Nanobody design against a Bacillales JAB domain-containing protein

The target is a JAB domain-containing protein from Bacillales: MVQEVEARYVIRCPEDAAKTAARFIGDDDREVFFVMCLNTKNEVVAVHRCHVGALNMSVVHPREVFKVAILNNAASIIVAHQYPSGNVTPSREDVEITQRLAETGKIIGIEVLDHVIINYKAEYTSLRERGVFLE

The starting nanobody, numbered sequentially rather than by an antibody scheme, is: EVQLVESGGGLVQPGGSLRLSCAASGFTFSDFGMSWVRQAPGKGLEWVSYINDNGGYTNYADSVKGRFTISRDNSKNTLYLQMNSLRAEDTASYYCARVPSYSGDGPVWGQGTLVTVSS

The predicted pose of the binder on its target:
């Protein structure tokens, strides 16, 4: 489900990403995986909830993520993930999907800037800060 | 030329302390978040700590919380890692890394400095 964004949210760092994602989560405490599409000024132009509820990381496919990015003319994307527990510790599967998305983004020309594990309080872990994007 | 050069590694007894430094050159240091990453002999890379561009936000791996402190001095283009209460499992090569920016600048790695914690 894609939401058009009327307010301008500029994402310059993982903290901005977490705060912005928390606004789109609202009071939802379910497991959510979503994509924030950014323009060349790092402004959020669209948000898409790829999965809601019990998430199996095997169903988060690059084709679904980048379909959203392409349709929204994204220059880059940030993906975000909330666990129902509010725990922001990344799983091994979170790392694996991030690497796959980053590789796909290089091929397609829509960069994946980060994957942030977040909760509704805007607490977060950035996989970029954790070295997942270090080659 | 963008460079990161680590120093301060060495041999230390369990319970001891070391301070690692990372000198940055060739880029605007104050524009980037920085991390320490380590690699124990025969193991993969393990993220240790992160500090954002102005030092206002830091984060640590659970294995080092309360013992290690990341800091930076942007006037000296230098990143630091204060390591206290060292344990044998902290033995590793420690790398300084410039975290990729949201503006598309890629990662930069230092050469590493070896820390050996041994009786």
């Amino acid at each position: 489900m894609v939401q058009e964004v009327e307010a301008r949210y500029v994402i310059r760092c993982p903290e901005d990403a977490a705060k912005t994602a928390a606004r789109f989560i609202g009071d939802d405490d379910r497991e959510v995986f979503f994509v924030m599409c950014l323009n060349t000024k790092n402004e959020v132009v669209a948000v898409h909830r790829c999965h809601v509820g019990a998430l199996n990381m095997s169903v988060v496919h690059p084709r679904e993520v980048f379909k959203v990015a392409i349709l929204n003319n994204a220059a880059s994307i940030i993906v975000a993930h909330q666990y129902p527990s509010g725990n922001v510790t990344p799983s091994r599967e979170d790392v694996e999907i991030t690497q796959r998305l980053a590789e796909t983004g290089k091929i397609i020309g829509i960069e994946v800037l980060d994957h942030v594990i977040i909760n509704y309080k805007a607490e977060y872990t950035s996989l970029r800060e954790r070295g997942v994007f270090l080659e | 030329e963008v460079q990161l050069v680590e120093s301060g590694g060495g041999l230390v007894q369990p319970g001891g302390s070391l301070r690692l430094s990372c000198a940055a050159s060739g880029f605007t240091f104050s524009d980037f978040g920085m991390s320490w990453v380590r690699q124990a002999p025969g193991k993969g890379l393990e993220w240790v700590s992160y500090i954002n561009d102005n030092g206002g936000y830091t984060n640590y791996a659970d294995s080092v919380k309360g013992r290690f402190t990341i800091s930076r001095d942007n006037s000296k283009n230098t990143l630091y890692l204060q390591m206290n209460s060292l344990r044998a499992e902290d033995t590793a090569s420690y790398y300084c890394a410039r975290v990729p920016s949201y503006s598309g600048d890629g990662p930069v790695w230092g050469q590493g400095t070896l820390v050996t914690v041994s009786s």

Every structure and binding outcome here comes from computation, not measurement.

The first candidate carries Y102F, and predicted binding moves down from the start. The binder's Y102, in CDR3, nestles among target I11, R12, C13, P14, I78, L113, D114 and R128, hydrogen bonding to D114 and, through its own backbone, to N42. Phenylalanine keeps the ring but lacks the hydroxyl, which may matter, though this variant cannot be placed reliably enough to tell.

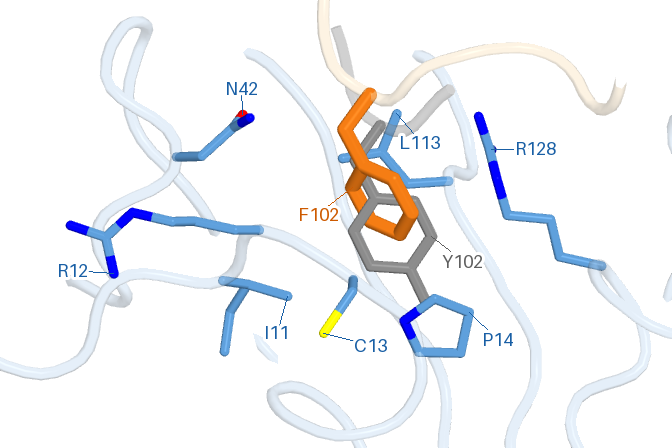
Y102F near target I11, P14, N42 and R128, with the old side chain gray, the new one orange and target residues blue. The close-ups each come from a single predicted structure, whose polar contacts are dashed; the text counts only contacts that most of the models share.

With N59L, Y102F and P107A together, predicted binding is better, and this becomes the best design so far. In CDR2, L59 rests against target R130, which asparagine only grazed. F102 fills the tyrosine's site without its hydrogen bonds, and A107 in CDR3 makes less contact with target L134 than proline did. Since Y102F alone fares worse, the gain probably involves one or both of the other edits.

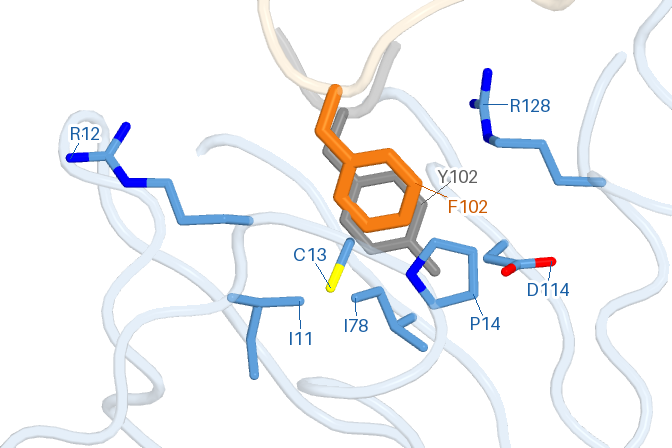
Y102F among target I11, P14, I78, D114 and R128.

The candidate with V99T and F102Y is predicted to bind more tightly still, and both edits are carried forward. In CDR3, T99 settles against target R128, where valine had only a glancing contact. The restored Y102 regains its hydrogen bonds to target N42 and D114. A hydroxyl suits the aspartate, but the two edits cannot be credited separately.

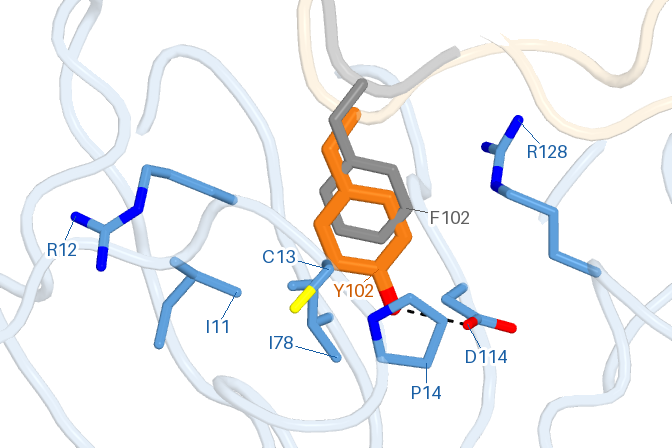
F102Y among target I11, P14, I78, D114 and R128.

For Y57K with Y102R, the predicted change is a large decrease in binding. The binder gives up the CDR2 ring lying against target E129 and the ring at 102, and no dependable pose emerges. Arginine could in principle pair with target D114, but may fit poorly among the nonpolar residues around it.

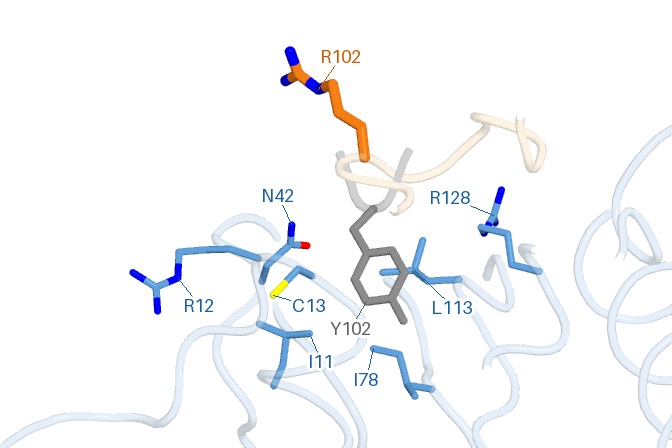
Y102R near target I11, N42, I78, L113 and R128.

After S35L, Y57G and Y102W, modelled binding falls far below the best design so far. Leucine enlarges a CDR1 residue that just brushes target L134, glycine removes the side chain facing E129, and tryptophan may be too bulky for the tyrosine's site. The pose is too uncertain to separate these possibilities.

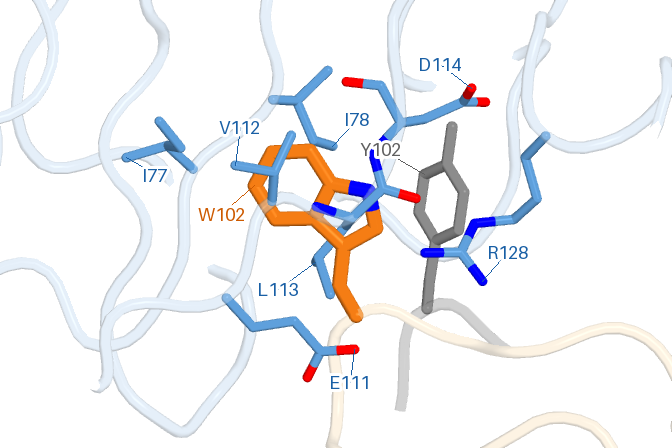
Y102W laid onto the earlier design's pose, near target I78, E111, L113, D114 and R128.

Under Y57R, T99S and G104A, computed binding is worse. R57 forms a salt bridge with target E129 and hydrogen bonds to the backbone of target Y124. CDR3, however, loosens: S99 loses target R128, A104 loses glycine's faint contact with E111, the binder's P100 drops its backbone hydrogen bond to R128, and its A97 leaves L134. These losses may outweigh the new polar contacts.

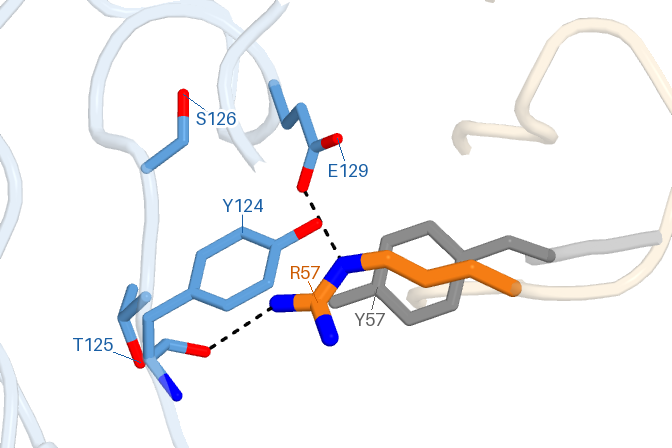
Y57R beside target Y124, T125, S126 and E129.

The L59N and D105G candidate is expected to bind much more weakly than the best design so far. L59, which by now leans on target E129, becomes an asparagine that scarcely reaches R130. Binder position 105 has no lasting target contact before or after. Lost leucine packing is a plausible cause, though glycine could also make CDR3 more flexible.

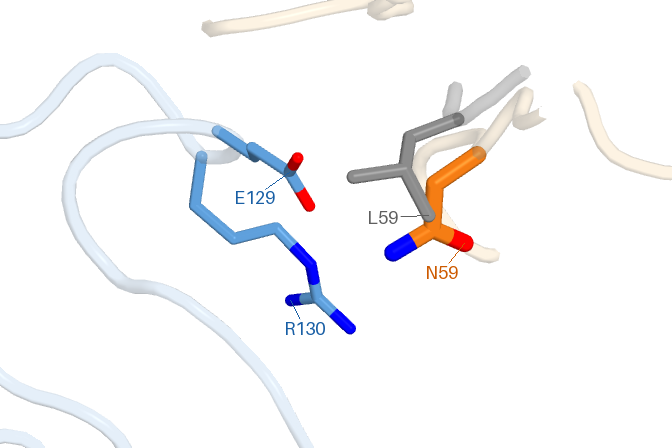
L59N beside target E129 and R130.

S35T, Y57W and Y102L bring a large drop in predicted binding. Threonine adds a branch near target L134, tryptophan enlarges the ring facing E129, and leucine offers neither ring nor hydroxyl to the site around D114. The model finds no trustworthy placement, so the cause remains open.

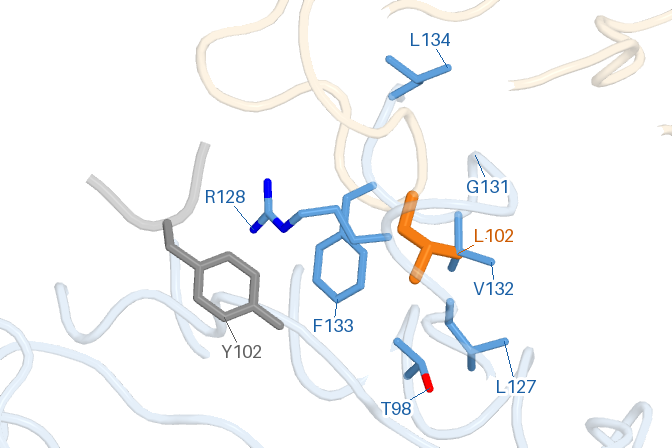
Y102L laid onto the earlier design's pose, near target L127, R128, F133 and L134.

With the CDR3 edits P100A, Y102R and S103G, modelled binding moves sharply down. P100 had rested on target F133 and hydrogen bonded to R128 through its backbone. The binder now docks differently, with A100 against target E135 and R102 against K106, while its residue 103 still makes no stable contact. Losing both the rigid proline and the tyrosine plausibly unseats the loop.

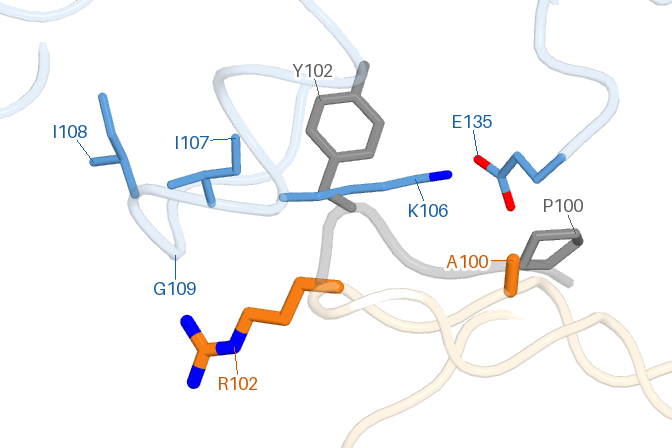
Y102R and P100A, with the old binder laid onto the new pose, near target K106, I107, I108 and E135.

Under Y50L and A107D, predicted binding is far worse. Leucine replaces another CDR2 ring that lies against target E129, and aspartate puts a negative charge by nonpolar L134 and near acidic E135. Either could be costly, but there is no reliable pose to show which.

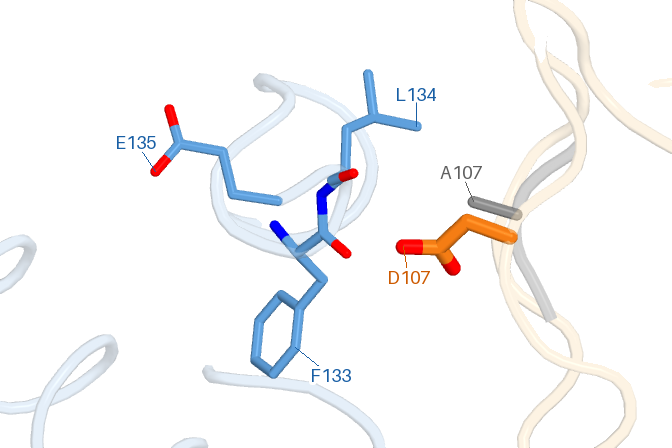
A107D laid onto the earlier design's pose, near target F133, L134 and E135.

The candidate with Y50K, Y102W and A107F is predicted to bind far less tightly than the best design so far. Lysine offers target E129 a complementary charge but removes the ring, while the other edits add bulk near target D114 and L134. Crowding is possible, although the binder's placement is too doubtful to confirm it.

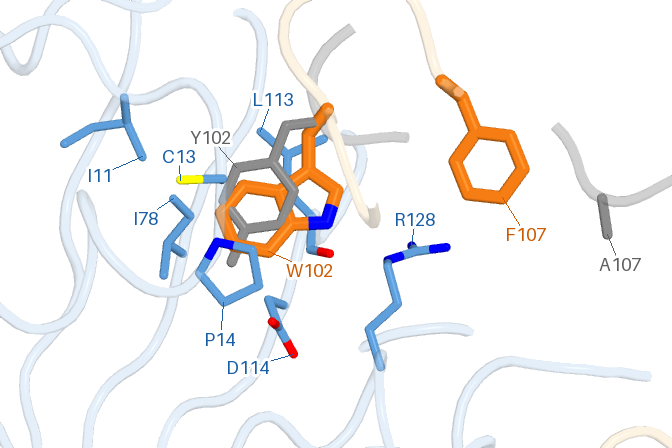
Y102W and A107F, with target I11, P14, I78, D114 and R128 drawn.

For S30G with L59N, the computed result is a large decrease in binding. Binder position 30, in CDR1, has no steady contact either way, while N59 again gives up leucine's hold on target E129 and only skims R130. Two steep losses now share L59N, each with a partner edit that lacks stable contacts, which suggests that the leucine matters.

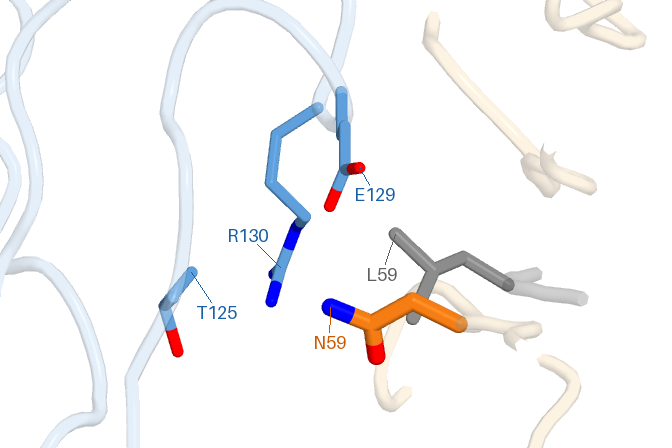
L59N beside target T125, E129 and R130.

After L59R, A97G and Y102K, predicted binding drops steeply. These edits replace the leucine against target E129, remove the CDR3 methyl against L134, and put a flexible cation in the tyrosine's largely nonpolar site. With no credible pose, none can be singled out.

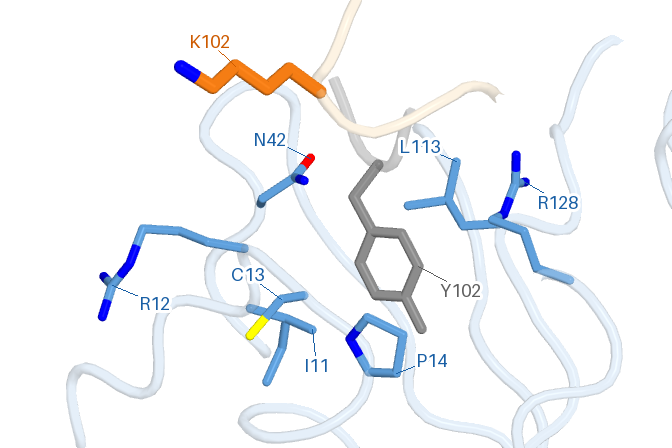
Y102K laid onto the earlier design's pose, near target I11, P14, N42, L113 and R128.

Under Y57R alone, predicted binding is better, and this becomes the best design so far. Where tyrosine simply lay against target E129, arginine keeps that contact, adds a salt bridge, and reaches target Y124, touching it and hydrogen bonding to its backbone. The binder's framework W109 also gains a hydrogen bond to the backbone of target L134. Arginine's length and charge appear to suit this spot, so the earlier loss with Y57R probably came from T99S, G104A or both.

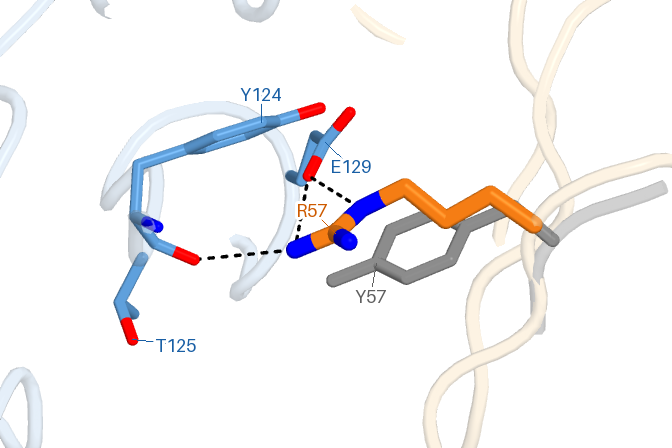
Y57R beside target Y124, T125 and E129.

The L59Y, S101L and A107I candidate is expected to bind less tightly than the best design so far. Y59 hydrogen bonds to target E129, L101 in CDR3 reaches P14, R128 and E129, and I107 stays against L134. Yet the binder's R57, A97 and T99 lose their packing against target E129, L134 and R128, respectively. The larger side chains may gain contacts by displacing more useful ones.

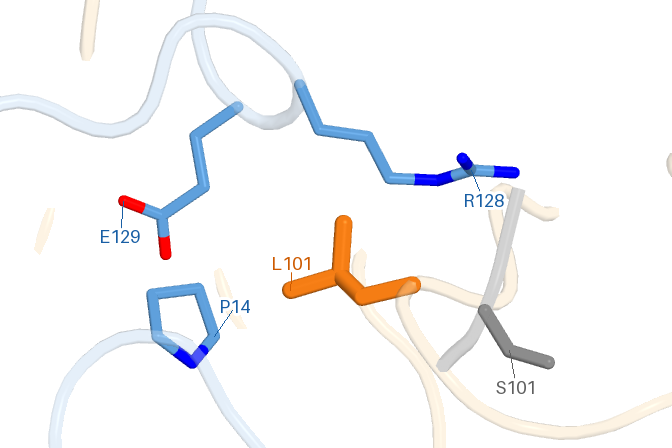
S101L beside target P14, R128 and E129.

For Y50T, the predicted change is a decrease in binding. Threonine still touches target E129 and adds a hydrogen bond to its backbone, but the binder's R57 no longer lies as closely against that glutamate. The tyrosine ring may help organize this cluster in a way the new bond cannot replace.

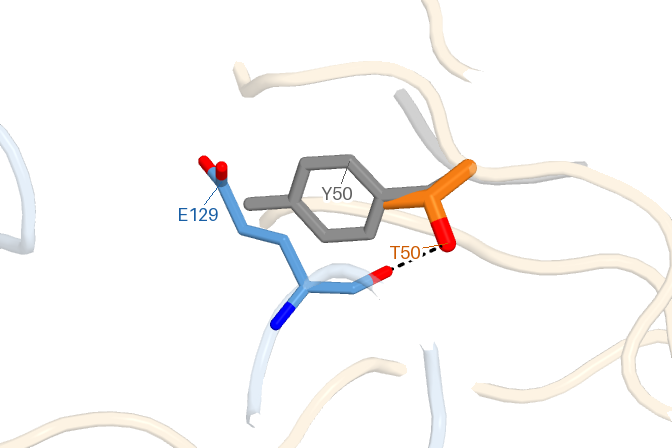
Y50T beside target E129.

After R57A, modelled binding moves down. Alanine is too short to keep the salt bridge to target E129 or the contacts with Y124, and the binder's A107 also slips off target L134. A new hydrogen bond from binder Y50 to E129 evidently does not compensate, which supports a direct role for the arginine.

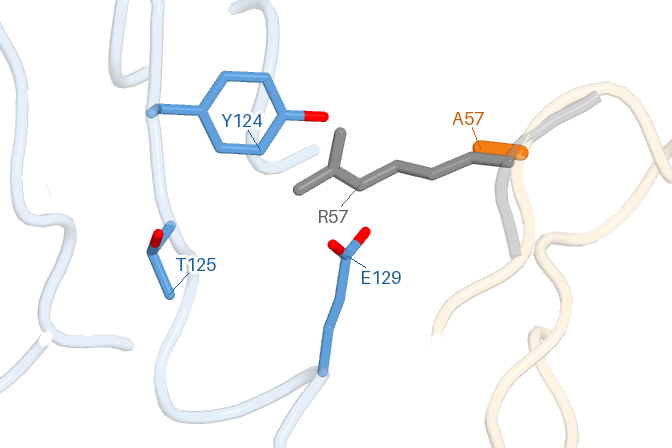
R57A beside target Y124, T125 and E129.

The best design overall carries Y57R, N59L, V99T and P107A. It has a confidently modelled interface and is predicted to bind far better than the start. Its sequence is: EVQLVESGGGLVQPGGSLRLSCAASGFTFSDFGMSWVRQAPGKGLEWVSYINDNGGRTLYADSVKGRFTISRDNSKNTLYLQMNSLRAEDTASYYCARTPSYSGDGAVWGQGTLVTVSS

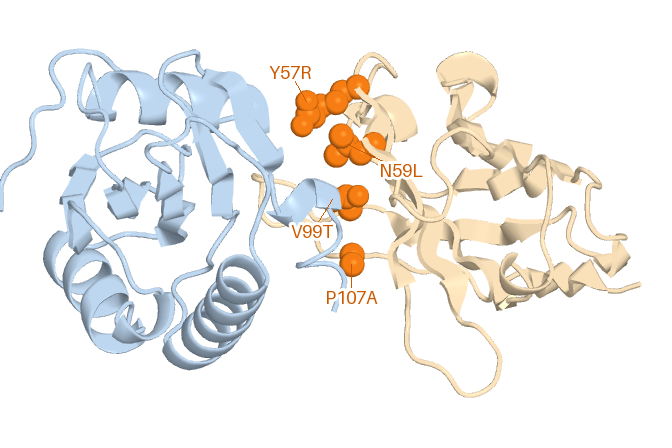
The final complex, with the target pale blue, the binder pale orange and side chains that differ from the start as orange spheres.

Against this target, the predictions favor a tyrosine at binder position 102, with its ring among target I11, P14, I78, L113 and R128 and hydrogen bonds to D114 and N42. Phenylalanine is tolerated in one combination. Every candidate with arginine, lysine, leucine or tryptophan there fares far worse, though always alongside other edits. Around target E129, the predictions favor a long, positive arginine at binder 57, an aromatic tyrosine at 50 and a nonpolar leucine at 59. Binder T99 and P100 hold target R128 and F133, small A97 and A107 join W109 against target L134, and framework W47 covers target R130 and G131. The predictions argue against shortening binder residues 50 or 57 and against returning 59 to asparagine. Less certainly, they also disfavor trimming 99 or 100 and adding bulk or negative charge at 107.